Sequence changes at the modelled interface between a helical minibinder and a primase/polymerase domain

The target is the DNA primase/polymerase bifunctional N-terminal domain-containing protein from Streptomycetaceae, and the sequence modelled here is: MDFSEPLDSPPSWVPASGHALRHAGVHFDAVRIAGLLAEDVAYRLMTYTDFQAGPIVRELSGRRYLYFLLPPSTAGAYRWPPGEARTLTRRSGRAAYVGVPAFEGLTWPLDWRSRPTRAMPFVEPGLLHPHVTEACAEHAEAAATQGG

The binder is a 74-residue minibinder, and its starting sequence is: FQEELSGFPEEERELITVLLIEAGDYENLEAIVDAVLRKLRRMGRSRRFIRRARRALRRIARRIKKQERRDLGQ

Predicted structure:
């Protein structure tokens, strides 16, 4: 038993098979980060939480985005690094849709980098934000070392 | 939305799925469908494929809208 207890039932917003598009801000907010930066953030969060990070959806193609799924209406409480992290939430006059894979079966190009659990049904924004900030700062510092 | 794409060969299902997921950050479902179709046309996909894709995307959009109404209690 290497993880927390399973959920009583799957969240209503996780499809039984394949994929669904879910309106951001209804069942969850999302913070979307691309590529190697995203994997760095996920690694920090997973390590810090002993693999109790909460739901993270991964794209296996394209920009290789990770979607960190937060409780609804919570992403806006923080200032996320612009250009590096994009918030997807409910906004007046705008709808954003997030792809969500099923837990089992054929789900490419999406899978679960981390699944929701009873202990962490969502990623905690207060835990995620420092890791995003730190990773972004280190990435920016590495890019600037040519001038040193 | 796997069911709505069941009539396509695997390569075509995967392409439409990728484009649909990538287009999710548009203002509404109609804009998402249009963006996917524009991309398929720019890739040189056949007119027959585009017509079939449009029908499937419209079914997907209707299903998503129904789910959204249930989720929002409307």
């Amino acid at each position: 038993m290497d993880f927390s207890e399973p959920l009583d039932s799957p969240p209503s917003w996780v499809p039984a098979s394949g994929h669904a598009l879910r309106h951001a801000g209804v069942h969850f907010d999302a913070v979307r980060i691309a590529g190697l930066l995203a994997e760095d953030v996920a690694y920090r969060l997973m390590t810090y939480t002993d693999f109790q990070a909460g739901p993270i959806v991964r794209e296996l193609s394209g920009r290789r985005y990770l979607y960190f799924l937060l409780p609804p209406s919570t992403a806006g409480a923080y200032r996320w690094p612009p250009g590096e992290a994009r918030t997807l939430t409910r906004r007046s006059g705008r709808a954003a849709y997030v792809g969500v894979p099923a837990f089992e079966g054929l789900t490419w190009p999406l899978d679960w980098r981390s699944r929701p659990t009873r202990a962490m049904p969502f990623v905690e924004p207060g835990l995620l934000h420092p890791h995003v900030t730190e990773a972004c700062a280190e990435h920016a510092e590495a890019a600037a070392t040519q001038g040193g | 939305f796997q069911e709505e794409l069941s009539g396509f060969p695997e390569e075509e299902r995967e392409l439409i799925t990728v484009l649909l997921i990538e287009a999710g950050d548009y203002e509404n479902l109609e804009a998402i469908v249009d963006a996917v179709l524009r991309k398929l046309r720019r890739m040189g996909r056949s007119r027959r494929f585009i017509r079939r894709a449009r029908r499937a995307l419209r079914r997907i959009a209707r299903r998503i809208k129904k789910q959204e109404r249930r989720d929002l209690g409307q």

Structures and outcomes alike in this text are computed predictions; none has been measured at the bench, and whether any of these designs really binds is unknown.

The site on the target combines strand and loop residues. Its strand residues include H19, A20, L21, R22, H23, R32, E59, Y65, Y67, R86, L88, Y97, G99 and L110, while S17, G18, V26, H27, S61, R90, A95, A96, W108 and P109 lie in loops. It is therefore a mixed surface, with apolar and aromatic patches around L21, Y97, W108, P109 and L110, and basic arginines and polar histidines close by.

In the starting model, the binder meets this surface with its N-terminal end and three of its helices. F1 lies against H19 and A20 and shares a backbone-to-backbone hydrogen bond with H19, and the Q2 side chain bonds to the backbone of G18. On helix 2, E14, T17, V18 and I21 run along H19, W108, P109 and L110. Near the end of that helix, G24 forms a backbone-to-backbone hydrogen bond with Y97, and D25 forms a salt bridge with R86. E27, in the following loop, has a backbone-to-backbone hydrogen bond with A95. L29 and I32 on helix 3 rest against Y97. On helix 4, I64 touches L21 and Y97, E68 hydrogen-bonds to H23 and Y97, D71 bonds to H27, and L72 meets V26. This design is the first template.

The first round makes the mutation I21V on helix 2. The modelled interface deteriorates, and the template stays as it was. In the template, I21 sits against the target's P109 and L110. V21 keeps L110 and reaches G99 but no longer touches P109. Valine is as apolar as isoleucine but smaller, so a likely reason is that it covers less of this greasy patch.

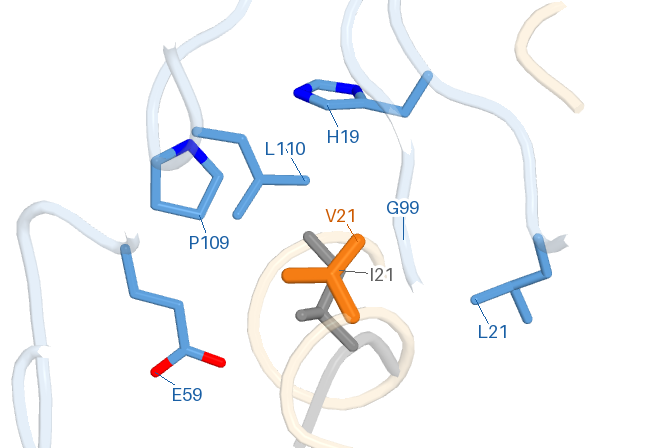
Close-up of I21V, with the old side chain in gray, the new one in orange and the target's residues, including G99, P109 and L110, in blue. Only one of the repeated predictions is pictured each time, with dashes for its possible hydrogen bonds; a bond that most other predictions lack is treated as absent in the text.

The next round combines Q2K on helix 1 with L20F on helix 2. Together they are predicted to diminish binding severely, and neither is kept. The Q2 side chain had bonded to the backbone of the target's G18, whereas K2 finds no lasting partner. F20 gains a firmer contact with the target's L21 than L20 had. Elsewhere, the binder's E22 comes close to the target's E59, which carries the same charge, F1 loses A20, and D71 loses its packing against H27. The lost hydrogen bond and the approach of two negative charges may both contribute, but the pair cannot be separated here.

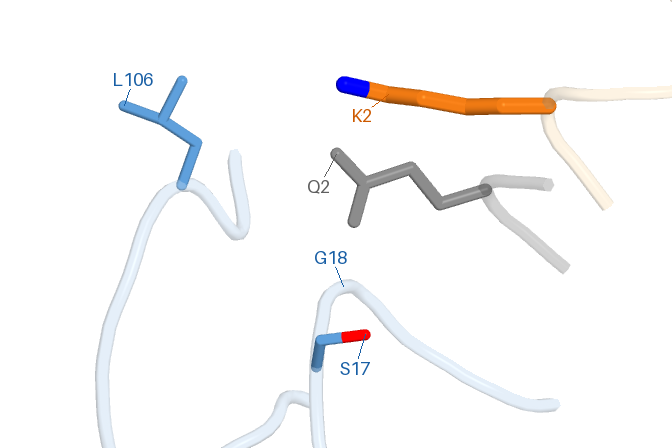
Close-up of Q2K beside the target's S17, G18 and L106.

Position 21 changes again in the following round, this time by I21L. The modelled interface deteriorates once more, and isoleucine remains in the template. L21 of the binder actually touches more of the target than I21 does: H19 and the target's own L21 join P109 and L110. The contacts therefore do not explain the loss. Leucine and isoleucine are equal in size and similarly apolar, so the difference may lie in the shape of the side chain, which the contact pattern alone cannot confirm.

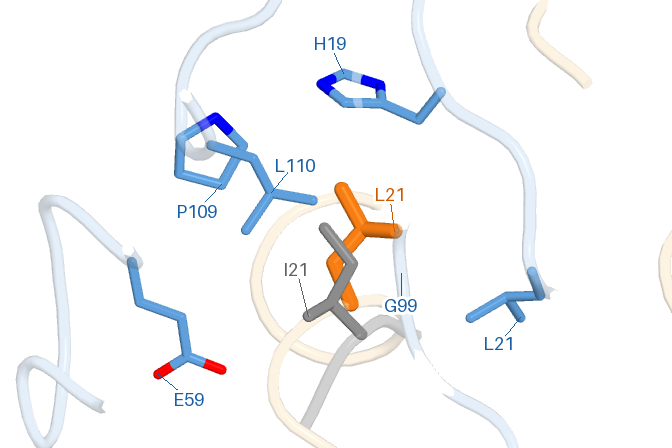
Close-up of I21L with the target's H19, L21, P109 and L110.

A further round pairs D25Y, near the end of helix 2, with E68I on helix 4. The pair is predicted to diminish binding, and the template is unchanged. D25 had formed a salt bridge with the target's R86; Y25 gives that up and lies against R32 and L88. E68 had hydrogen-bonded to H23 and Y97, and I68 only rests against the same two residues. L72 also loses V26. Both mutations replace an acid that had polar partners with a side chain that cannot pair its charge, which plausibly costs more than the new contacts return, though the share of each is unknown.

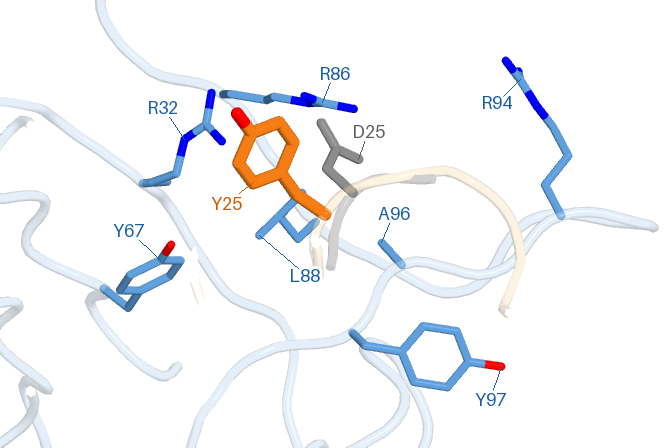
Close-up of D25Y with the target's R32, R86 and L88.

D25Y returns in the next round, now accompanied by E14D on helix 2. Predicted binding is essentially unchanged, so the template stands. D14 remains against the target's W108, just as E14 did, and keeps the negative charge on a shorter side chain. Y25 loses the salt bridge but still lies against R86. An aromatic ring can sit favorably beside an arginine, which may offset part of the lost charge pairing. Since this pair is neutral, suspicion for the previous loss leans towards E68I, without settling the matter.

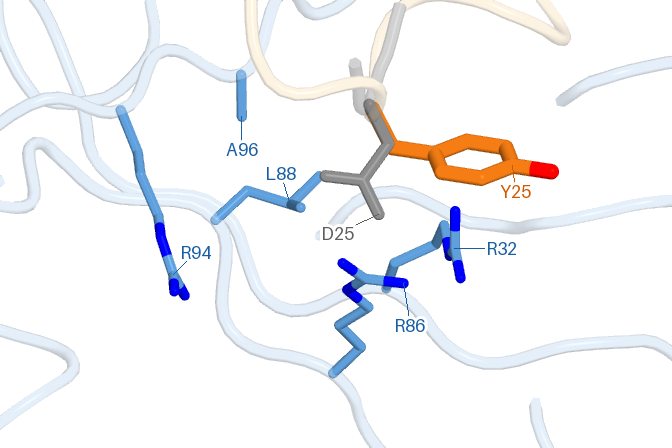
Close-up of D25Y with the target's R32, R86 and L88, from the round that also carries E14D.

L29I follows, on helix 3. The prediction hardly moves, and leucine is retained. L29 rests against the target's Y97; I29 makes only light contact with Y97 and L21, and I64 on the neighboring helix 4 lets go of Y97. Despite this looser picture, the outcome is level. The two residues have the same size and apolar character, which probably explains why the exchange matters so little.

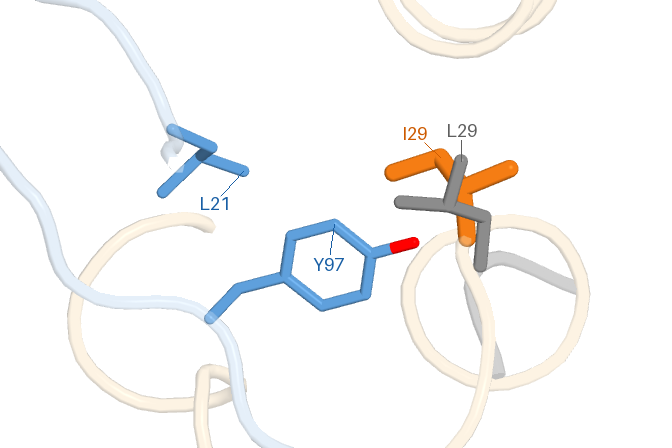
Close-up of L29I with the target's L21 and Y97.

In the round after that, G24A adds a methyl group near the end of helix 2. It leaves the predicted binding about where it was, and glycine stays in the template. The hydrogen bond between the backbone of residue 24 and that of the target's Y97 survives, and the new methyl also touches Y97. The small apolar addition is evidently accommodated in the model, but so slight a contact probably adds little to a bond that the backbone already provides.

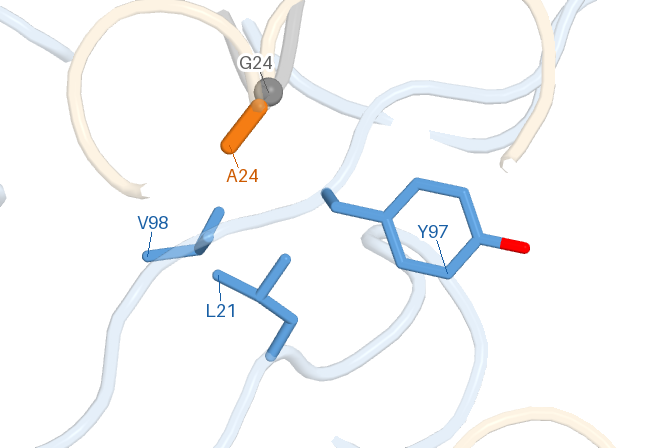
Close-up of G24A with the target's L21, Y97 and V98.

E27M alters the loop between helices 2 and 3. Again the prediction is level with the template, which keeps E27. The backbone hydrogen bond to the target's A95 is present before and after, since it does not depend on the side chain. M27 additionally lies against R94. Methionine is apolar and has no charge to offer an arginine, so this added contact may be worth little.

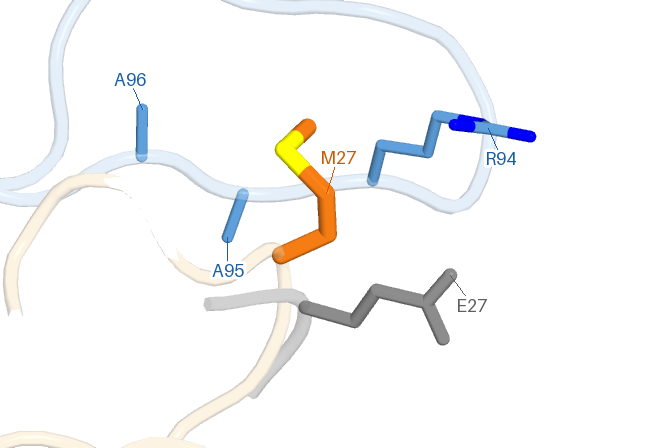
Close-up of E27M with the target's R94, A95 and A96.

The next round places a histidine on helix 2 through L20H. It is predicted to diminish binding, and L20 stays. L20 only grazes the target's L21, while H20 presses more closely against it. At the same time F1 loses its backbone hydrogen bond with H19, I21 gains contact with H19, and E22 again approaches the like-charged E59. Histidine is more polar than leucine, so it is probably a poorer partner for a leucine on the target, and the lost bond at F1 fits the same direction.

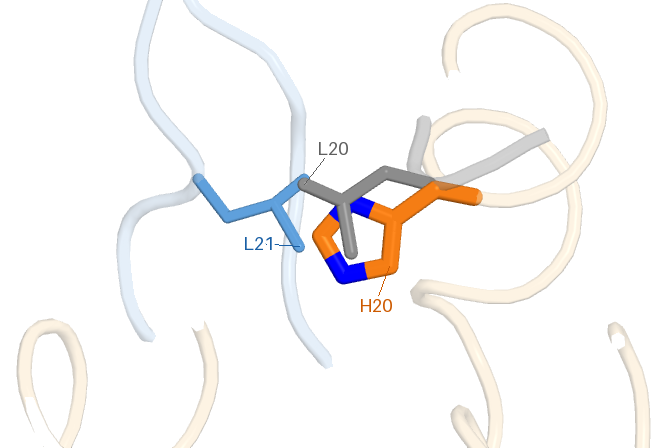
Close-up of L20H beside the target's L21.

Position 25 then receives a proline, D25P. The modelled interface improves, and P25 is carried forward into a new template. The gain comes although the salt bridge between D25 and R86 disappears and P25 makes only slight contact with R32, L88, A96 and Y97. These contacts do not account for the improvement. Losing the acid cannot be the whole answer either, because D25Y also removes it and brought no gain in either of its pairs. One possibility is that a compact apolar residue suits the neighborhood of L88 and A96 better than a charged or bulky one.

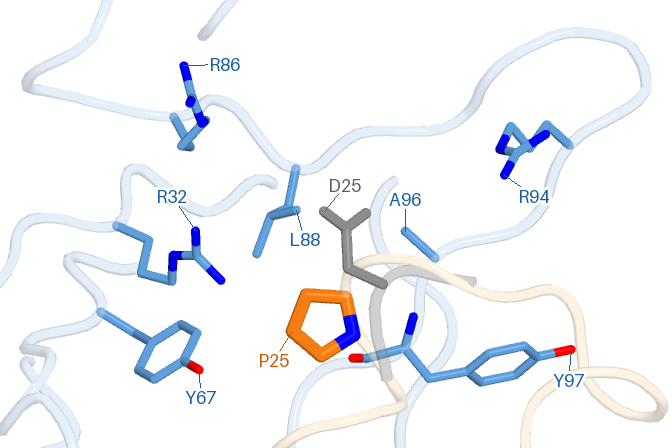
Close-up of D25P with the target's R32, R86, L88, A96 and Y97.

On this new template, E27M is made a second time. Now it is predicted to boost binding, and the template becomes the design with both P25 and M27. E27 had lightly touched the target's A95 and A96, and M27 touches these and Y97. Y26 also comes to rest against R86, and Q2 against G18. An apolar methionine plausibly suits two alanines and an aromatic ring better than a charged glutamate does. The same mutation was neutral when D25 was present, so its value appears to depend on its surroundings.

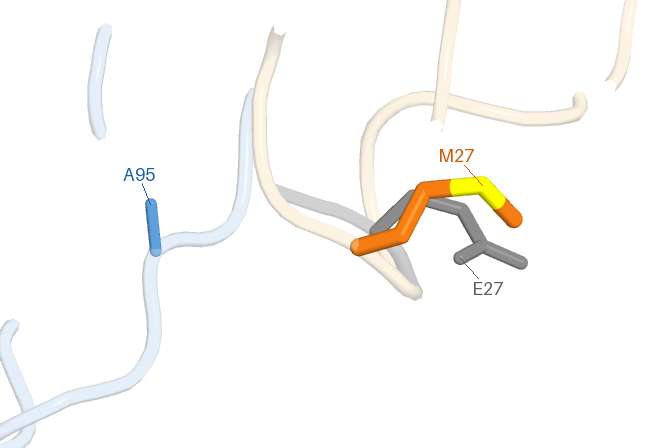
Close-up of E27M, made alongside P25, with the target's A95.

E14A is the next mutation, on helix 2. The predicted binding stays much the same, and E14 is kept. Both E14 and A14 lie against the target's W108. Removing the charge and most of the side chain has no clear effect, which suggests that the acid contributes little here beyond simple contact with the ring.

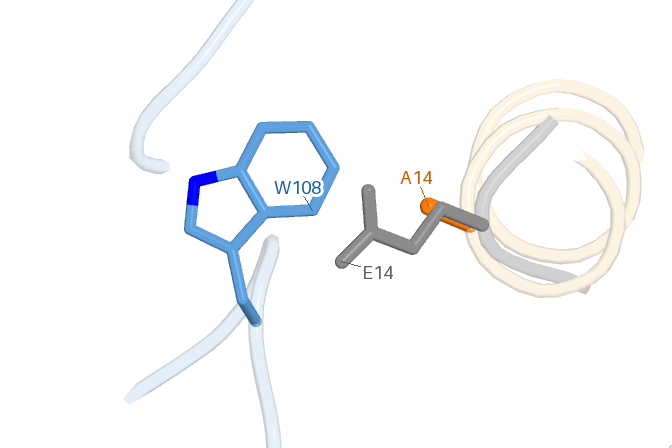
Close-up of E14A beside the target's W108.

E14A then appears together with F1Y, at the N-terminal end of the binder. This pair is predicted to diminish binding severely, and the template is untouched. Because E14A alone was neutral on the same template, the loss points to F1Y. Yet the listed contacts are identical: Y1 keeps the backbone hydrogen bond with H19 and still lies against H19 and A20. They cannot explain the drop. Tyrosine differs from phenylalanine by a polar hydroxyl, and perhaps this apolar contact does not welcome it.

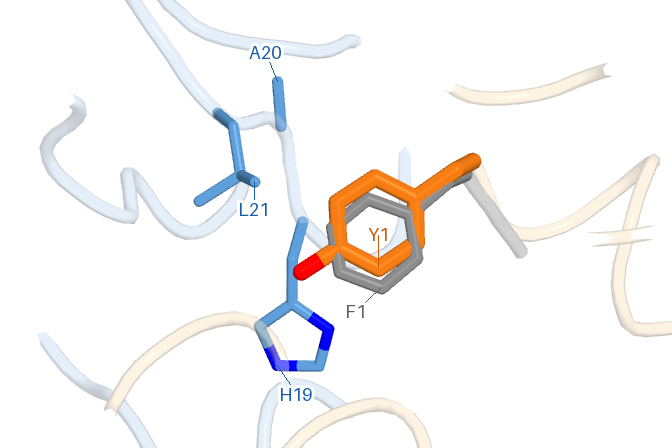
Close-up of F1Y with the target's H19, A20 and L21.

The following round joins E14N with M27I. The modelled interface deteriorates, and both E14 and M27 remain. N14 still rests against W108. I27 keeps a slight contact with A95 and Y97 but no longer reaches A96. Isoleucine is branched and shorter in reach than methionine, which may explain the lost contact, but the round does not show which of the two mutations is responsible for the outcome.

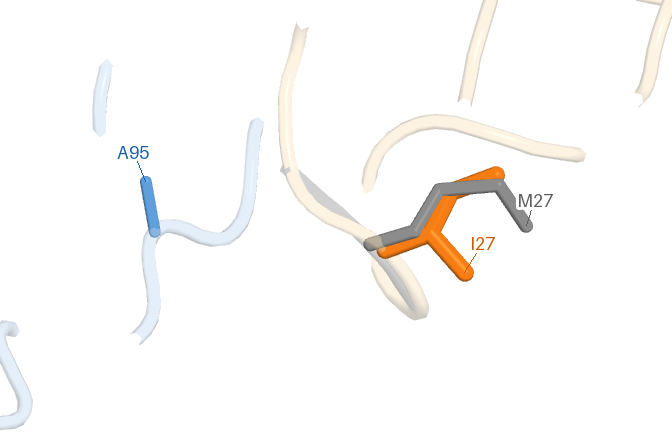
Close-up of M27I beside the target's A95.

E14D is next made alone. No meaningful change is predicted, and glutamate stays. D14 has the same charge as E14 on a shorter side chain and the same neighbor, W108. With alanine also neutral here, neither the length nor the charge of this side chain seems critical.

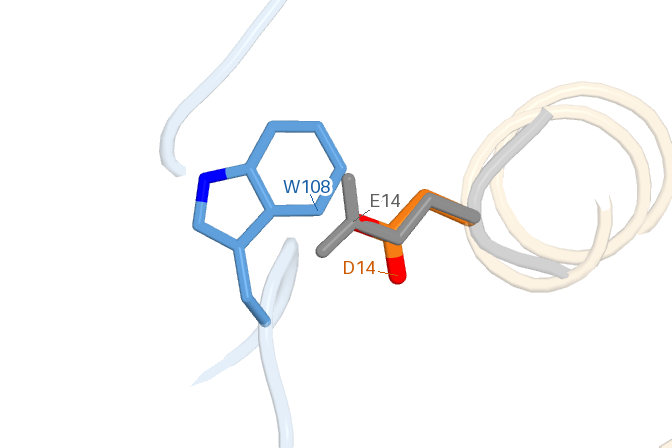
Close-up of E14D beside the target's W108.

Helix 4 changes next, through E68W. Binding is predicted to fall sharply, and the template keeps E68. In the template, E68 hydrogen-bonds to the target's H23 and Y97 and lies against both. W68 retains only contact with H23. A large, mostly apolar ring has replaced a compact acid, and the loss of both hydrogen bonds is a likely cause.

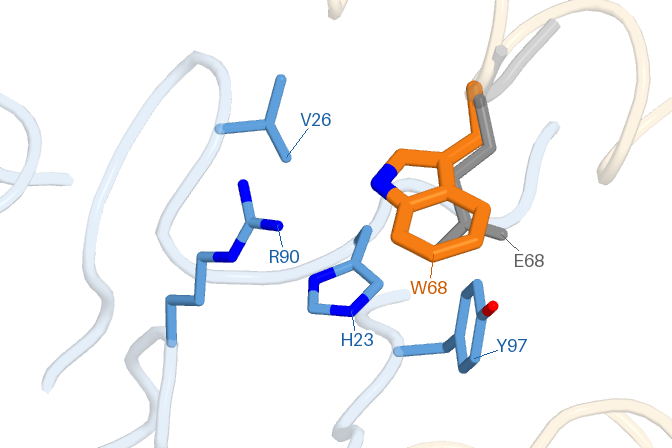
Close-up of E68W with the target's H23, V26, R90 and Y97.

Two mutations on helix 4 come together in the round that follows, I64T and E68D. The modelled interface improves, and both are carried forward, so the template now holds P25, M27, T64 and D68. T64 still touches the target's L21 and Y97, as I64 did. D68 keeps its hydrogen bond to Y97 and its contact with H23, though not the hydrogen bond to H23. F1 gains contact with the target's L21 while L20 loses it. Aspartate preserves the acid in a shorter form, which fits the surviving bond, but the contacts do not show where the gain arises or how the two mutations share it.

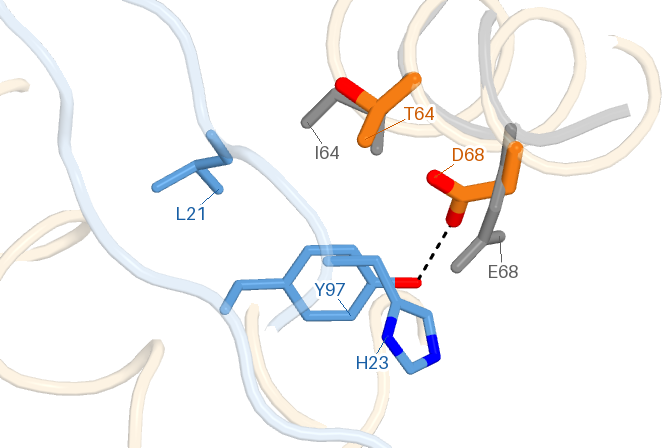
Close-up of I64T and E68D with the target's L21, H23 and Y97.

E14I and D68A are then introduced together. They are predicted to diminish binding, and neither enters the template. I14 remains against W108, but A68 only skims H23 and loses the hydrogen bond to Y97. F1 also gives up L21, and V18 gives up W108. Alanine has no polar group in its side chain with which to replace that bond, a plausible reason for the loss, although E14I may contribute as well.

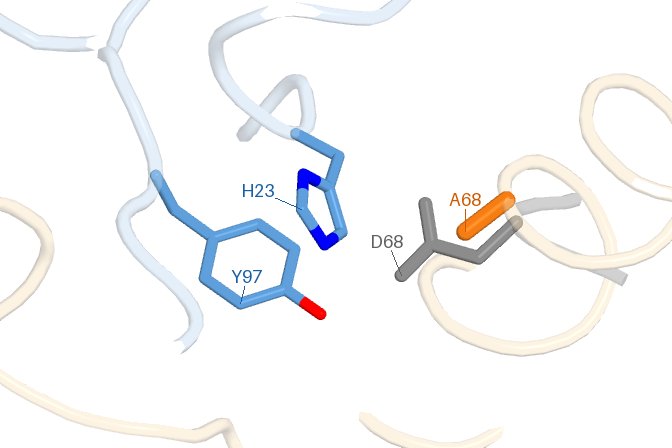
Close-up of D68A with the target's H23 and Y97.

E14D is made once more, on the template with T64 and D68. The prediction again shows no real difference, and E14 is retained. D14 stays against W108, while L72 at the far end of the interface loses V26. As the charge and the tryptophan contact are both preserved, a level result is unsurprising.

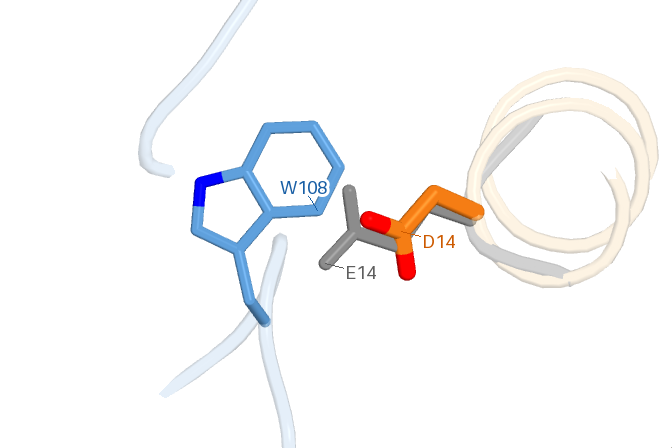
Close-up of E14D beside the target's W108, on the template carrying T64 and D68.

The best design overall is thus the template that carries D25P, E27M, I64T and E68D, and its predicted binding is far stronger than that of the starting design: FQEELSGFPEEERELITVLLIEAGPYMNLEAIVDAVLRKLRRMGRSRRFIRRARRALRRIARRTKKQDRRDLGQ

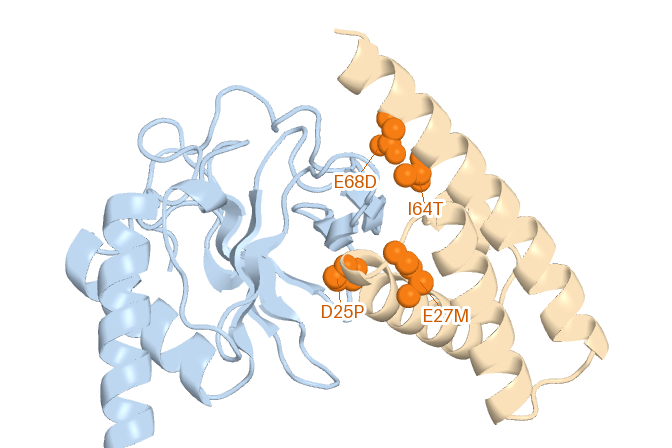
The whole final complex, with the target in pale blue, the binder in pale orange and the side chains that differ from the start shown as orange spheres.

Taken together, the predictions favor a binder that covers the apolar patches of this target closely and places a few polar groups with care. At position 21, against P109 and L110, they favor isoleucine over both valine and leucine, so shape seems to count as well as greasiness. Position 1 appears to need phenylalanine beside H19, A20 and L21, with tyrosine the probable cause of a large loss. At position 20, leucine is preferred to histidine; phenylalanine fared badly only in company with Q2K, so its own effect is open.

On helix 4, position 68 favors a short acid that can hydrogen-bond to Y97 beside H23. Tryptophan there is strongly disfavored, and isoleucine and alanine appear only in losing pairs. Threonine at position 64 belongs to the best design, but its benefit is not separated from that of D68. Near the end of helix 2, proline is favored at position 25 over aspartate, even at the cost of a salt bridge with R86, and methionine at position 27 helps once that proline is present.

Other positions are more forgiving. Position 14 tolerates glutamate, aspartate or alanine against W108, while asparagine and isoleucine remain unresolved because they came with other mutations. Alanine at 24 and isoleucine at 29 are neutral, and the contact of residue 24 with Y97 rests mainly on the backbone. T17, V18, Y26, I32, D71 and L72 also line the final modelled interface, but they were never varied, so their importance is inferred from contacts alone. What the predictions advise against is a bulky ring in place of the acid at 68, a polar group where F1 or L20 meets the apolar surface, and any shift that brings E22 towards E59. They also caution that a longer list of contacts does not by itself mean stronger predicted binding.